# Design review: an antibody Fv against a Sphingomonas DUF3597 protein

The target is a DUF3597 domain-containing protein from Sphingomonas.

Target sequence: MSNPNSSEDSSFQHDANPRPDAQGQAALLLIESLIHSLIDNGALTKAQAIEAIESASEVKEESASENKESKTVLRRSLALLEQMQISIESKEGRYDTA

Starting Fv, numbered sequentially along each chain: VH: QVQLQESGPGLVKPSETLSLTCTVSGFDVFYRSGHWVRQAPGKGLEWLGVIDYEENTNYNTPFTSRLTISVDTSKNQFSLKLSSVTAADTAVYYCARSKMYYLDHWGQGTLVTVSS VL: EIVLTQSPDFQSVTPKEKVTITCRASQSVVTFLHWYQQKPDQSPKLLIKHASLLHSGIPSRFSGSGSGTDFTLTINSLEAEDAATYYCQQSFSNPWTFGQGTKLEIK

Here is the predicted structure of the unmutated complex.
Amino acid sequence: MSNPNSSEDSSFQHDANPRPDAQGQAALLLIESLIHSLIDNGALTKAQAIEAIESASEVKEESASENKESKTVLRRSLALLEQMQISIESKEGRYDTA
Amino acid sequence: QVQLQESGPGLVKPSETLSLTCTVSGFDVFYRSGHWVRQAPGKGLEWLGVIDYEENTNYNTPFTSRLTISVDTSKNQFSLKLSSVTAADTAVYYCARSKMYYLDHWGQGTLVTVSS
Amino acid sequence: EIVLTQSPDFQSVTPKEKVTITCRASQSVVTFLHWYQQKPDQSPKLLIKHASLLHSGIPSRFSGSGSGTDFTLTINSLEAEDAATYYCQQSFSNPWTFGQGTKLEIK
């Protein structure tokens, strides 16, 4: 929602989705790290990464409606995608500053 | 097709409560956040508040004591109540949804006039 | 609260010219800054999201740039239908806020 983390604070933001199991957590971290690496070496722009995440969100909404997926599962999936977008856009969750 | 439509009385007396409803189609109100934004005649846009997918609300500072945003999931609607209105609350009221932290769809807006 | 200050408040412009509108935030919003167009008697319409991403269906003569506190909306080769009021909006911090608006009119 509303806002990406109000401080430089806590490098770690994860509170909204305790659901990812170990496999899911590893996959999300790897994908996020890969996206940052591709951005850093110029193979992918931040804008392209954000657009990819937006596309995944749209696909998830469409497929959940067709498959009668539980409200809770859809909601958490969309929240995880938004958290990744914040991490990619703000860059505070991984590397700071230098 | 995502659509939002505001409805409610266009005239409200001073000191009473302004009550509006946003009816939504093309998405479920629990999956994206719903916002209210208003615009006084000849003035700019003013964000009033939001209700998110966990039904948490956040209100702009001047409105924290008077504003309530709520959701009715059975009707796919979210609503605004603004109490103790004055002429300064005369405005066009818009509902909108956010996606990825921007407001991607807006209702047509409804003018509410506060007059005795 | 993050205050967004647009400049200019008003500009009378000639078609086919380049127009630049700025938005300055009172503190960093990173790239959580979006631009909307509002034509008379219409709802706002999203133009640019996340500082620089063109929204679907928006003509390519619109572009955005900036990060942190200083942002620019550019209209390359203004067209008559671009006469409107333009708003920046930040979503980095609650409460979300809008700039005061920039009105463009055609000479």

Every complex described here is a computed model, and every binding outcome is predicted from those models rather than measured.

## 1. Light S91→T and W96→L

Changing light S91→T and W96→L together is likely a setback for predicted binding. Neither original CDR-L3 residue keeps a steady hold on the target, yet the variant cannot be placed with confidence. The contacts do not explain the loss, and neither change can be blamed alone.

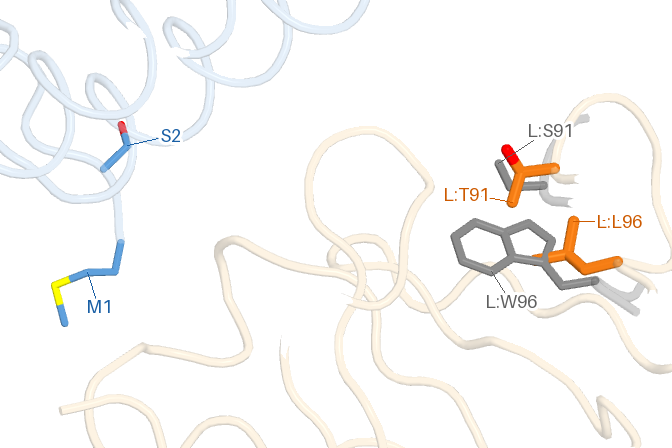
Light S91→T and W96→L, with old side chains in gray, new ones in orange, and target M1 and S2 in blue. These views use one predicted model apiece and draw its polar contacts as dashes; the discussion ignores those that don't recur across predictions.

## 2. Heavy F30→H

The model suggests that heavy F30→H leaves affinity far lower than before. In CDR-H1, the phenylalanine rests against target K71 and R75; with histidine, no reliable pose emerges. Histidine may fit poorly because it offers these long, basic side chains neither a good nonpolar surface nor an opposite charge.

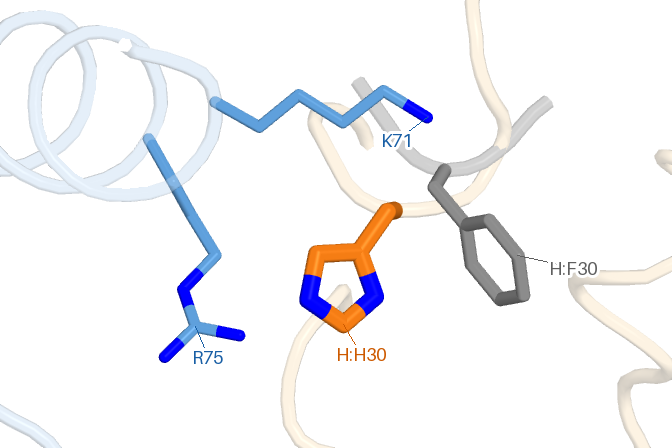
Heavy F30→H with target K71 and R75.

## 3. Heavy S33→I

The predicted affinity with heavy S33→I trails that of the starting design. This CDR-H1 serine has no lasting target contact, and the variant's placement is uncertain. A bulky, branched side chain might disturb the loop, but no contact accounts for the result.

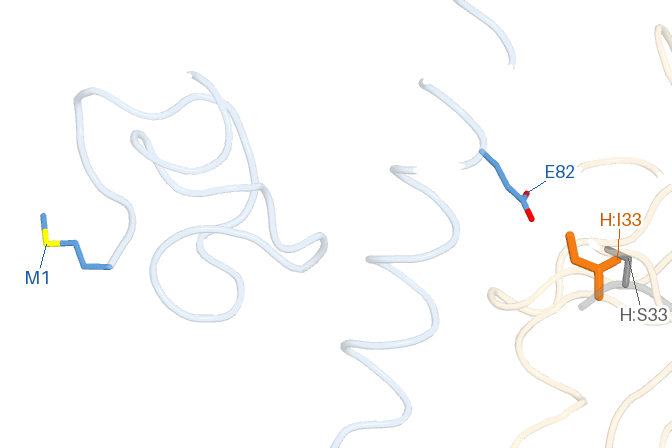
Heavy S33→I with target M1 and E82.

## 4. Heavy R32→K

Heavy R32→K is predicted to be a large setback. The CDR-H1 arginine hydrogen-bonds to target S57 and forms salt bridges with target E61 and E82, whereas the lysine variant finds no convincing pose. Since the charge is unchanged, arginine's reach and multiple hydrogen-bond donors probably matter.

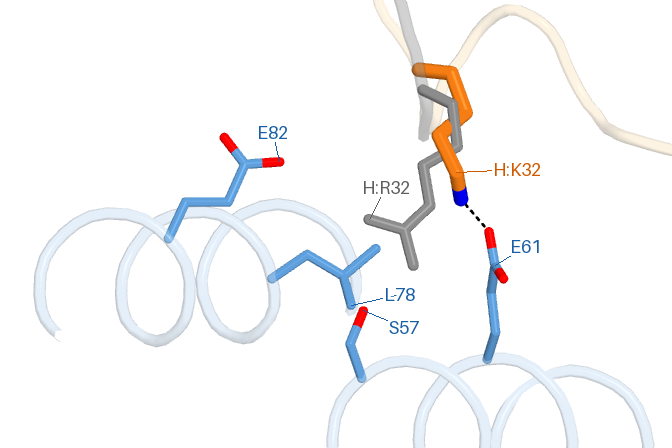
Heavy R32→K with target S57, E61, L78 and E82.

## 5. Heavy Y31→L

The model suggests that heavy Y31→L leaves affinity higher than before. The CDR-H1 tyrosine lies against target K71, L74 and L78; leucine meets target L74 and R75 in a shifted pose. A smaller aliphatic side chain may sit more comfortably on this partly hydrophobic helix face. The change is carried forward.

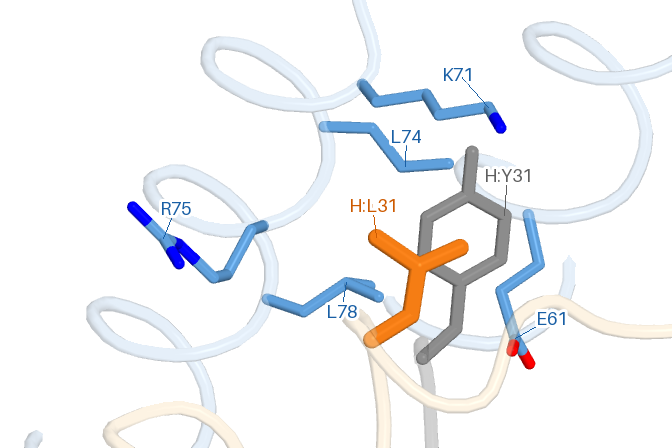
Heavy Y31→L with target E61, K71, L74, R75 and L78.

## 6. Light K49→H

The computed affinity with light K49→H falls far below that of the best design so far. This framework lysine touches target E54 and forms a salt bridge with it. The variant has no dependable pose, plausibly because histidine is shorter and mostly neutral.

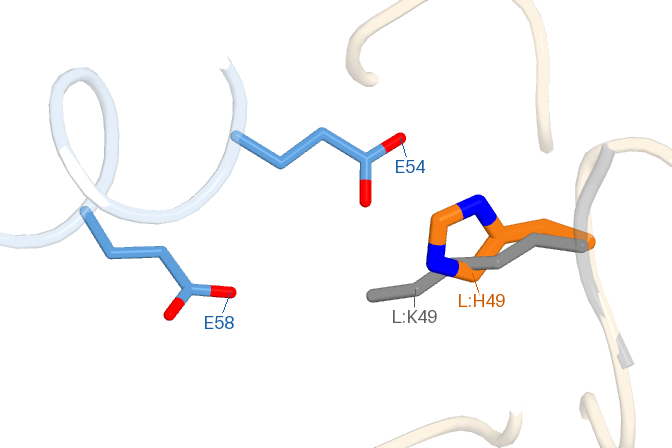
Light K49→H, laid onto the earlier pose, with target E54 and E58.

## 7. Heavy F30→E

Heavy F30→E is likely a wash for predicted binding. The pose shifts, and packing against target K71 and R75 gives way to salt bridges with both. Charge pairing seems to make up for the missing ring without surpassing it. Heavy F30 stays.

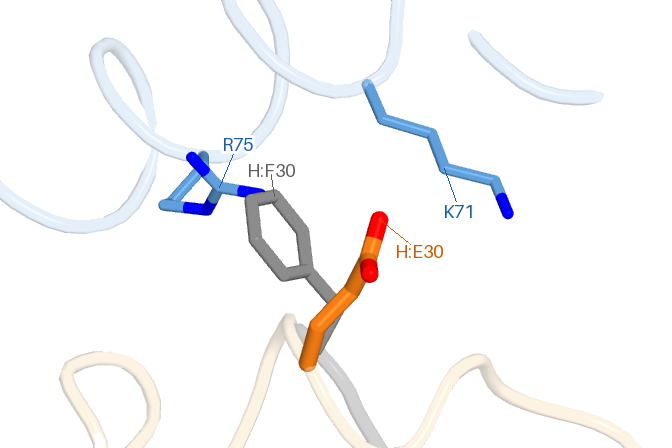
Heavy F30→E with target K71 and R75, the old binder laid onto the new pose.

## 8. Heavy M100→F

The model suggests that heavy M100→F leaves affinity about where it was. The CDR-H3 methionine contacts target I53, E54, E82 and Q85, with a backbone hydrogen bond to E82. Phenylalanine keeps these and adds target S57 and L81. As the pose shifts, light H50 gains a hydrogen bond to target Q85, but heavy K99 loses its salt bridge with target E58. These effects may cancel, and methionine stays.

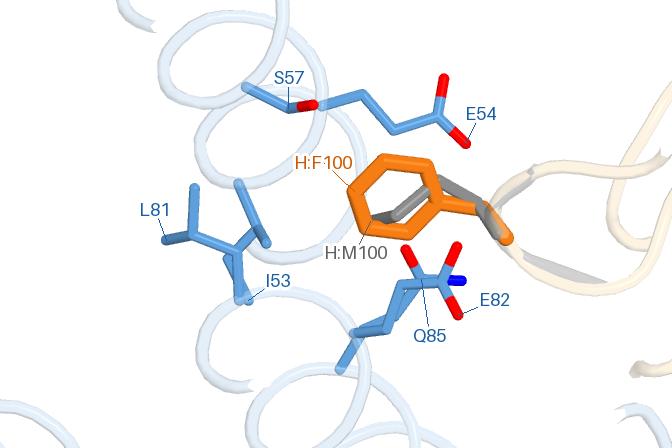
Heavy M100→F, overlaid in the new pose, with target I53, E54, S57, L81, E82 and Q85.

## 9. Light T31→N

The affinity expected from light T31→N trails that of the best design so far by a wide margin. In CDR-L1, threonine both presses against target E89 and hydrogen-bonds to it. The variant cannot be positioned reliably, which suggests that asparagine's amide does not reproduce this compact fit.

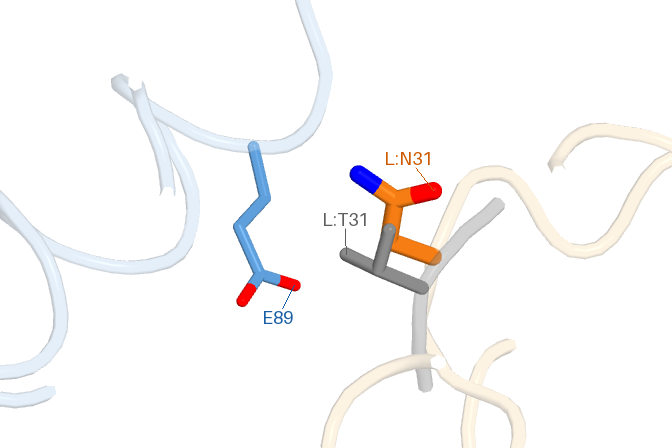
Light T31→N with target E89.

## 10. Heavy Y101→T

Heavy Y101→T is predicted to be a major setback. The CDR-H3 tyrosine leans on target I86, and with threonine the model settles on no trustworthy complex. That leaves no new contacts to compare, so the cause is unclear.

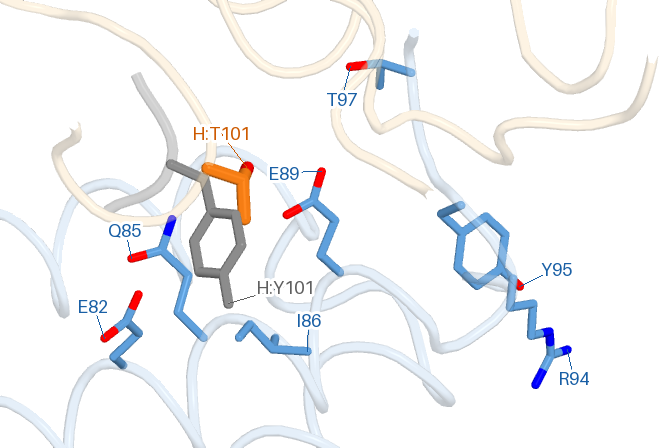
Heavy Y101→T with target residues including E82, Q85, I86 and E89.

## 11. Light F92→R

The model suggests that light F92→R raises affinity. The CDR-L3 phenylalanine has no consistent target partner, while arginine hydrogen-bonds to target S90. A long, positive side chain may also suit the acidic surroundings of target E89 and E92, although no salt bridge appears. The change is kept alongside heavy L31.

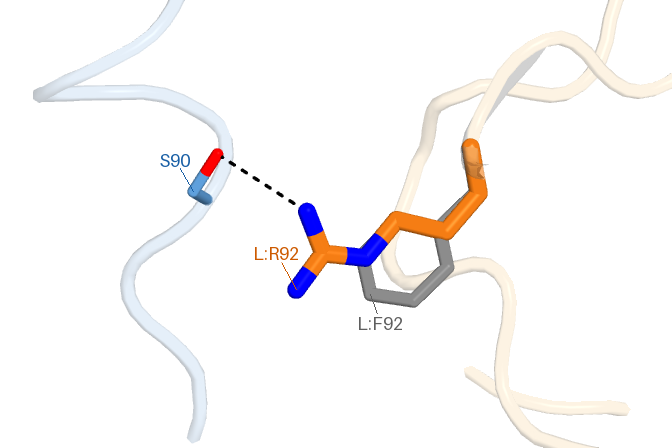
Light F92→R, overlaid in the new pose, with target S90.

## 12. Heavy Y53→F

The predicted affinity with heavy Y53→F roughly equals that of the best design so far. Either ring at this CDR-H2 position rests on target R75, so the hydroxyl appears to add little. Tyrosine stays.

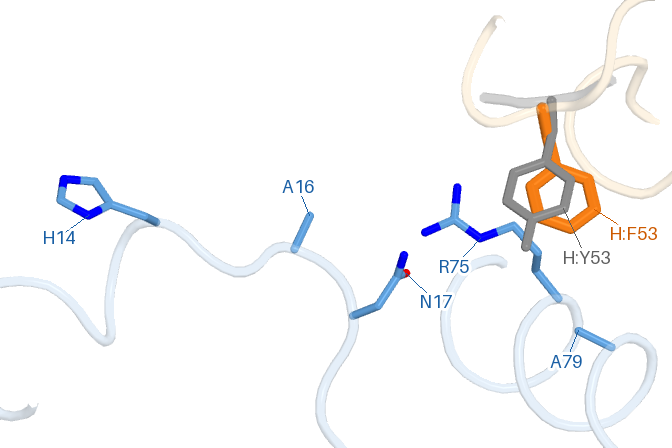
Heavy Y53→F with target residues including R75 and A79.

## 13. Heavy Y101→T with light R92 present

Heavy Y101→T is now likely an improvement in predicted binding. Threonine preserves tyrosine's contact with target I86, and light F32 also reaches that residue, perhaps because the smaller side chain makes room. Light R92 is the only sequence difference from design 10, where the same change fares far worse, so its added anchor may let the interface accommodate threonine. Heavy T101 is carried forward.

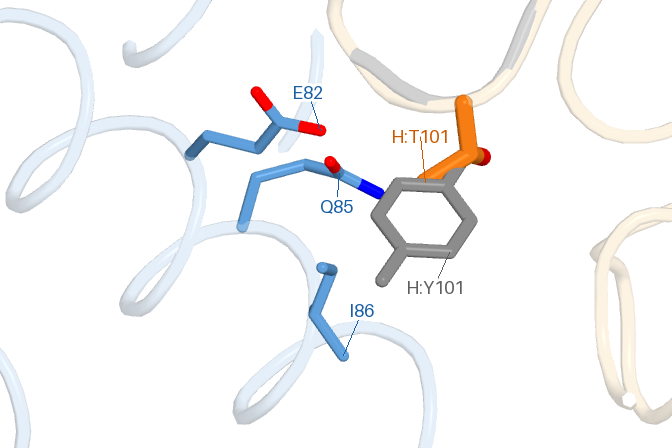
Heavy Y101→T with target E82, Q85 and I86.

## 14. Heavy F30→E with light R92 and heavy T101 present

The model suggests that heavy F30→E again leaves affinity about unchanged. This time glutamate only grazes target K71 and R75, where phenylalanine packs, and light S67 loses a hydrogen bond to target D96. The contacts do not explain why these losses are tolerated. Heavy F30 stays.

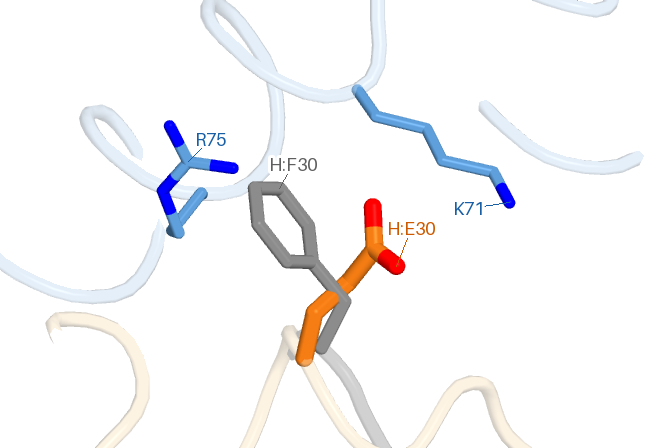
Heavy F30→E, overlaid in the new pose, with target K71 and R75.

## 15. Heavy L31→D

The computed affinity with heavy L31→D lags far behind that of the best design so far. Leucine sits against target L74 and R75, while aspartate yields no credible pose. Despite the nearby arginine, a short, charged side chain is probably costly to bury against target L74.

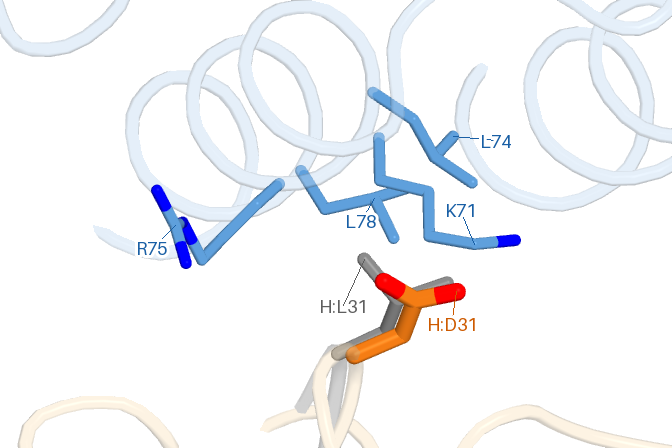
Heavy L31→D with target K71, L74, R75 and L78.

## 16. Light H50→E

Light H50→E is predicted to be a severe setback. The CDR-L2 histidine contacts target I50 and E89 and hydrogen-bonds to the latter. In a shifted pose, glutamate bonds to target Q85 instead but still lies against target E89, so repulsion is a likely cause. Light S67 also loses its hydrogen bond to target D96.

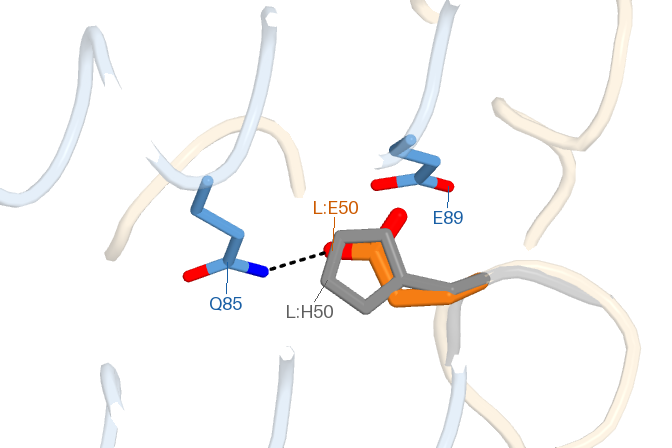
Light H50→E, overlaid in the new pose, with target Q85 and E89.

## 17. Heavy Y53→T and Y102→R

The model suggests that heavy Y53→T and Y102→R together leave affinity higher than before. In CDR-H2, threonine retains the packing and backbone hydrogen bond with target R75, but gives up tyrosine's contacts with target A79 and E82, including a hydrogen bond to E82. In CDR-H3, arginine replaces a hydrogen bond to target E54 with a salt bridge.

The pose shifts: heavy F30 reaches target T72, and heavy T101 hydrogen-bonds to target Q85. Heavy D28 stops packing against target K71, and the bond from light S67 to target D96 is lost. The new charge pair plausibly helps, but neither change is tested alone. Both are kept.

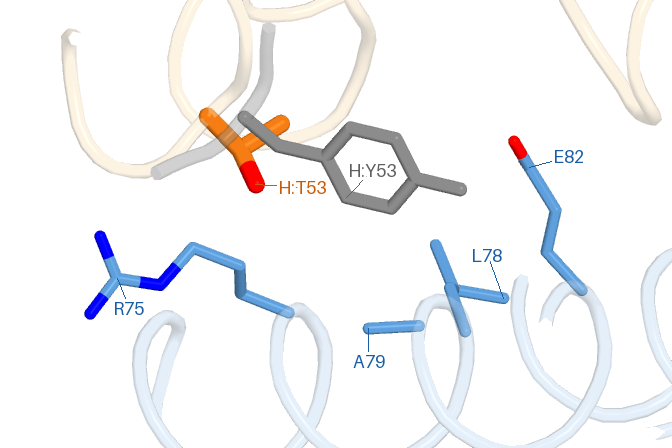
Heavy Y53→T with target R75, L78, A79 and E82.

## 18. Heavy M100→S and light F32→H

The predicted affinity with heavy M100→S and light F32→H falls far short of that of the best design so far. Serine trades methionine's packing against target I53, E54 and Q85, and the backbone bond to E82, for a hydrogen bond to Q85. In CDR-L1, phenylalanine covers target I86, E89 and S90, while histidine keeps only E89.

The pose moves, breaking hydrogen bonds from heavy R32 to target S57 and from heavy T101 to target Q85, along with heavy T53's packing against target R75. Lost nonpolar bulk is a plausible cause, though the two changes cannot be separated.

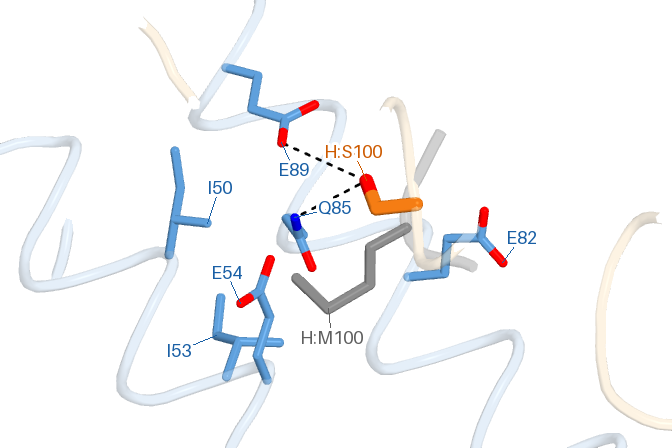
Heavy M100→S with target I50, I53, E54, E82, Q85 and E89.

## The best design and what the target wants

Design 17 ranks best overall, combining heavy Y31→L, Y53→T, Y101→T and Y102→R with light F92→R. Its interface is modeled with confidence, and it is predicted to bind far better than the start.

Final sequence: VH: QVQLQESGPGLVKPSETLSLTCTVSGFDVFLRSGHWVRQAPGKGLEWLGVIDTEENTNYNTPFTSRLTISVDTSKNQFSLKLSSVTAADTAVYYCARSKMTRLDHWGQGTLVTVSS VL: EIVLTQSPDFQSVTPKEKVTITCRASQSVVTFLHWYQQKPDQSPKLLIKHASLLHSGIPSRFSGSGSGTDFTLTINSLEAEDAATYYCQQSRSNPWTFGQGTKLEIK

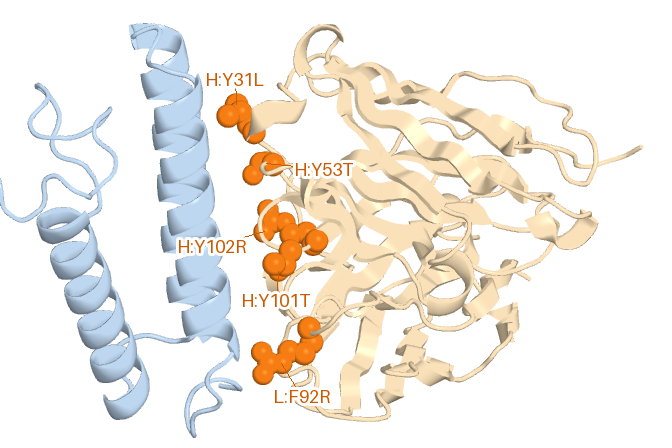
The final complex, with the target pale blue, the binder pale orange and side chains that differ from the start as orange spheres.

The predictions favor positive side chains facing target E54, E58 and E61, supplied by heavy R32, K99 and R102 and light K49. Shape counts too, since lysine does not substitute for heavy R32. Around target E89 and S90, they favor hydrogen-bond donors: light T31, H50 and R92.

Nonpolar packing supports these polar contacts. The models prefer leucine at heavy 31 against target L74, methionine or phenylalanine at heavy 100 against target I53, and apparently phenylalanine at light 32 over target I86. Heavy 30 accepts phenylalanine or glutamate beside target K71 and R75. Threonine is favored at heavy 101 only with light R92 present, and at heavy 53 it is tested only with heavy R102.

The predictions argue against acids at heavy 31 and light 50, histidine at heavy 30 and light 49, asparagine at light 31, and making heavy 100 and light 32 smaller and polar together. Heavy S33 and the light S91 and W96 pair are also best preserved, even without steady target contacts.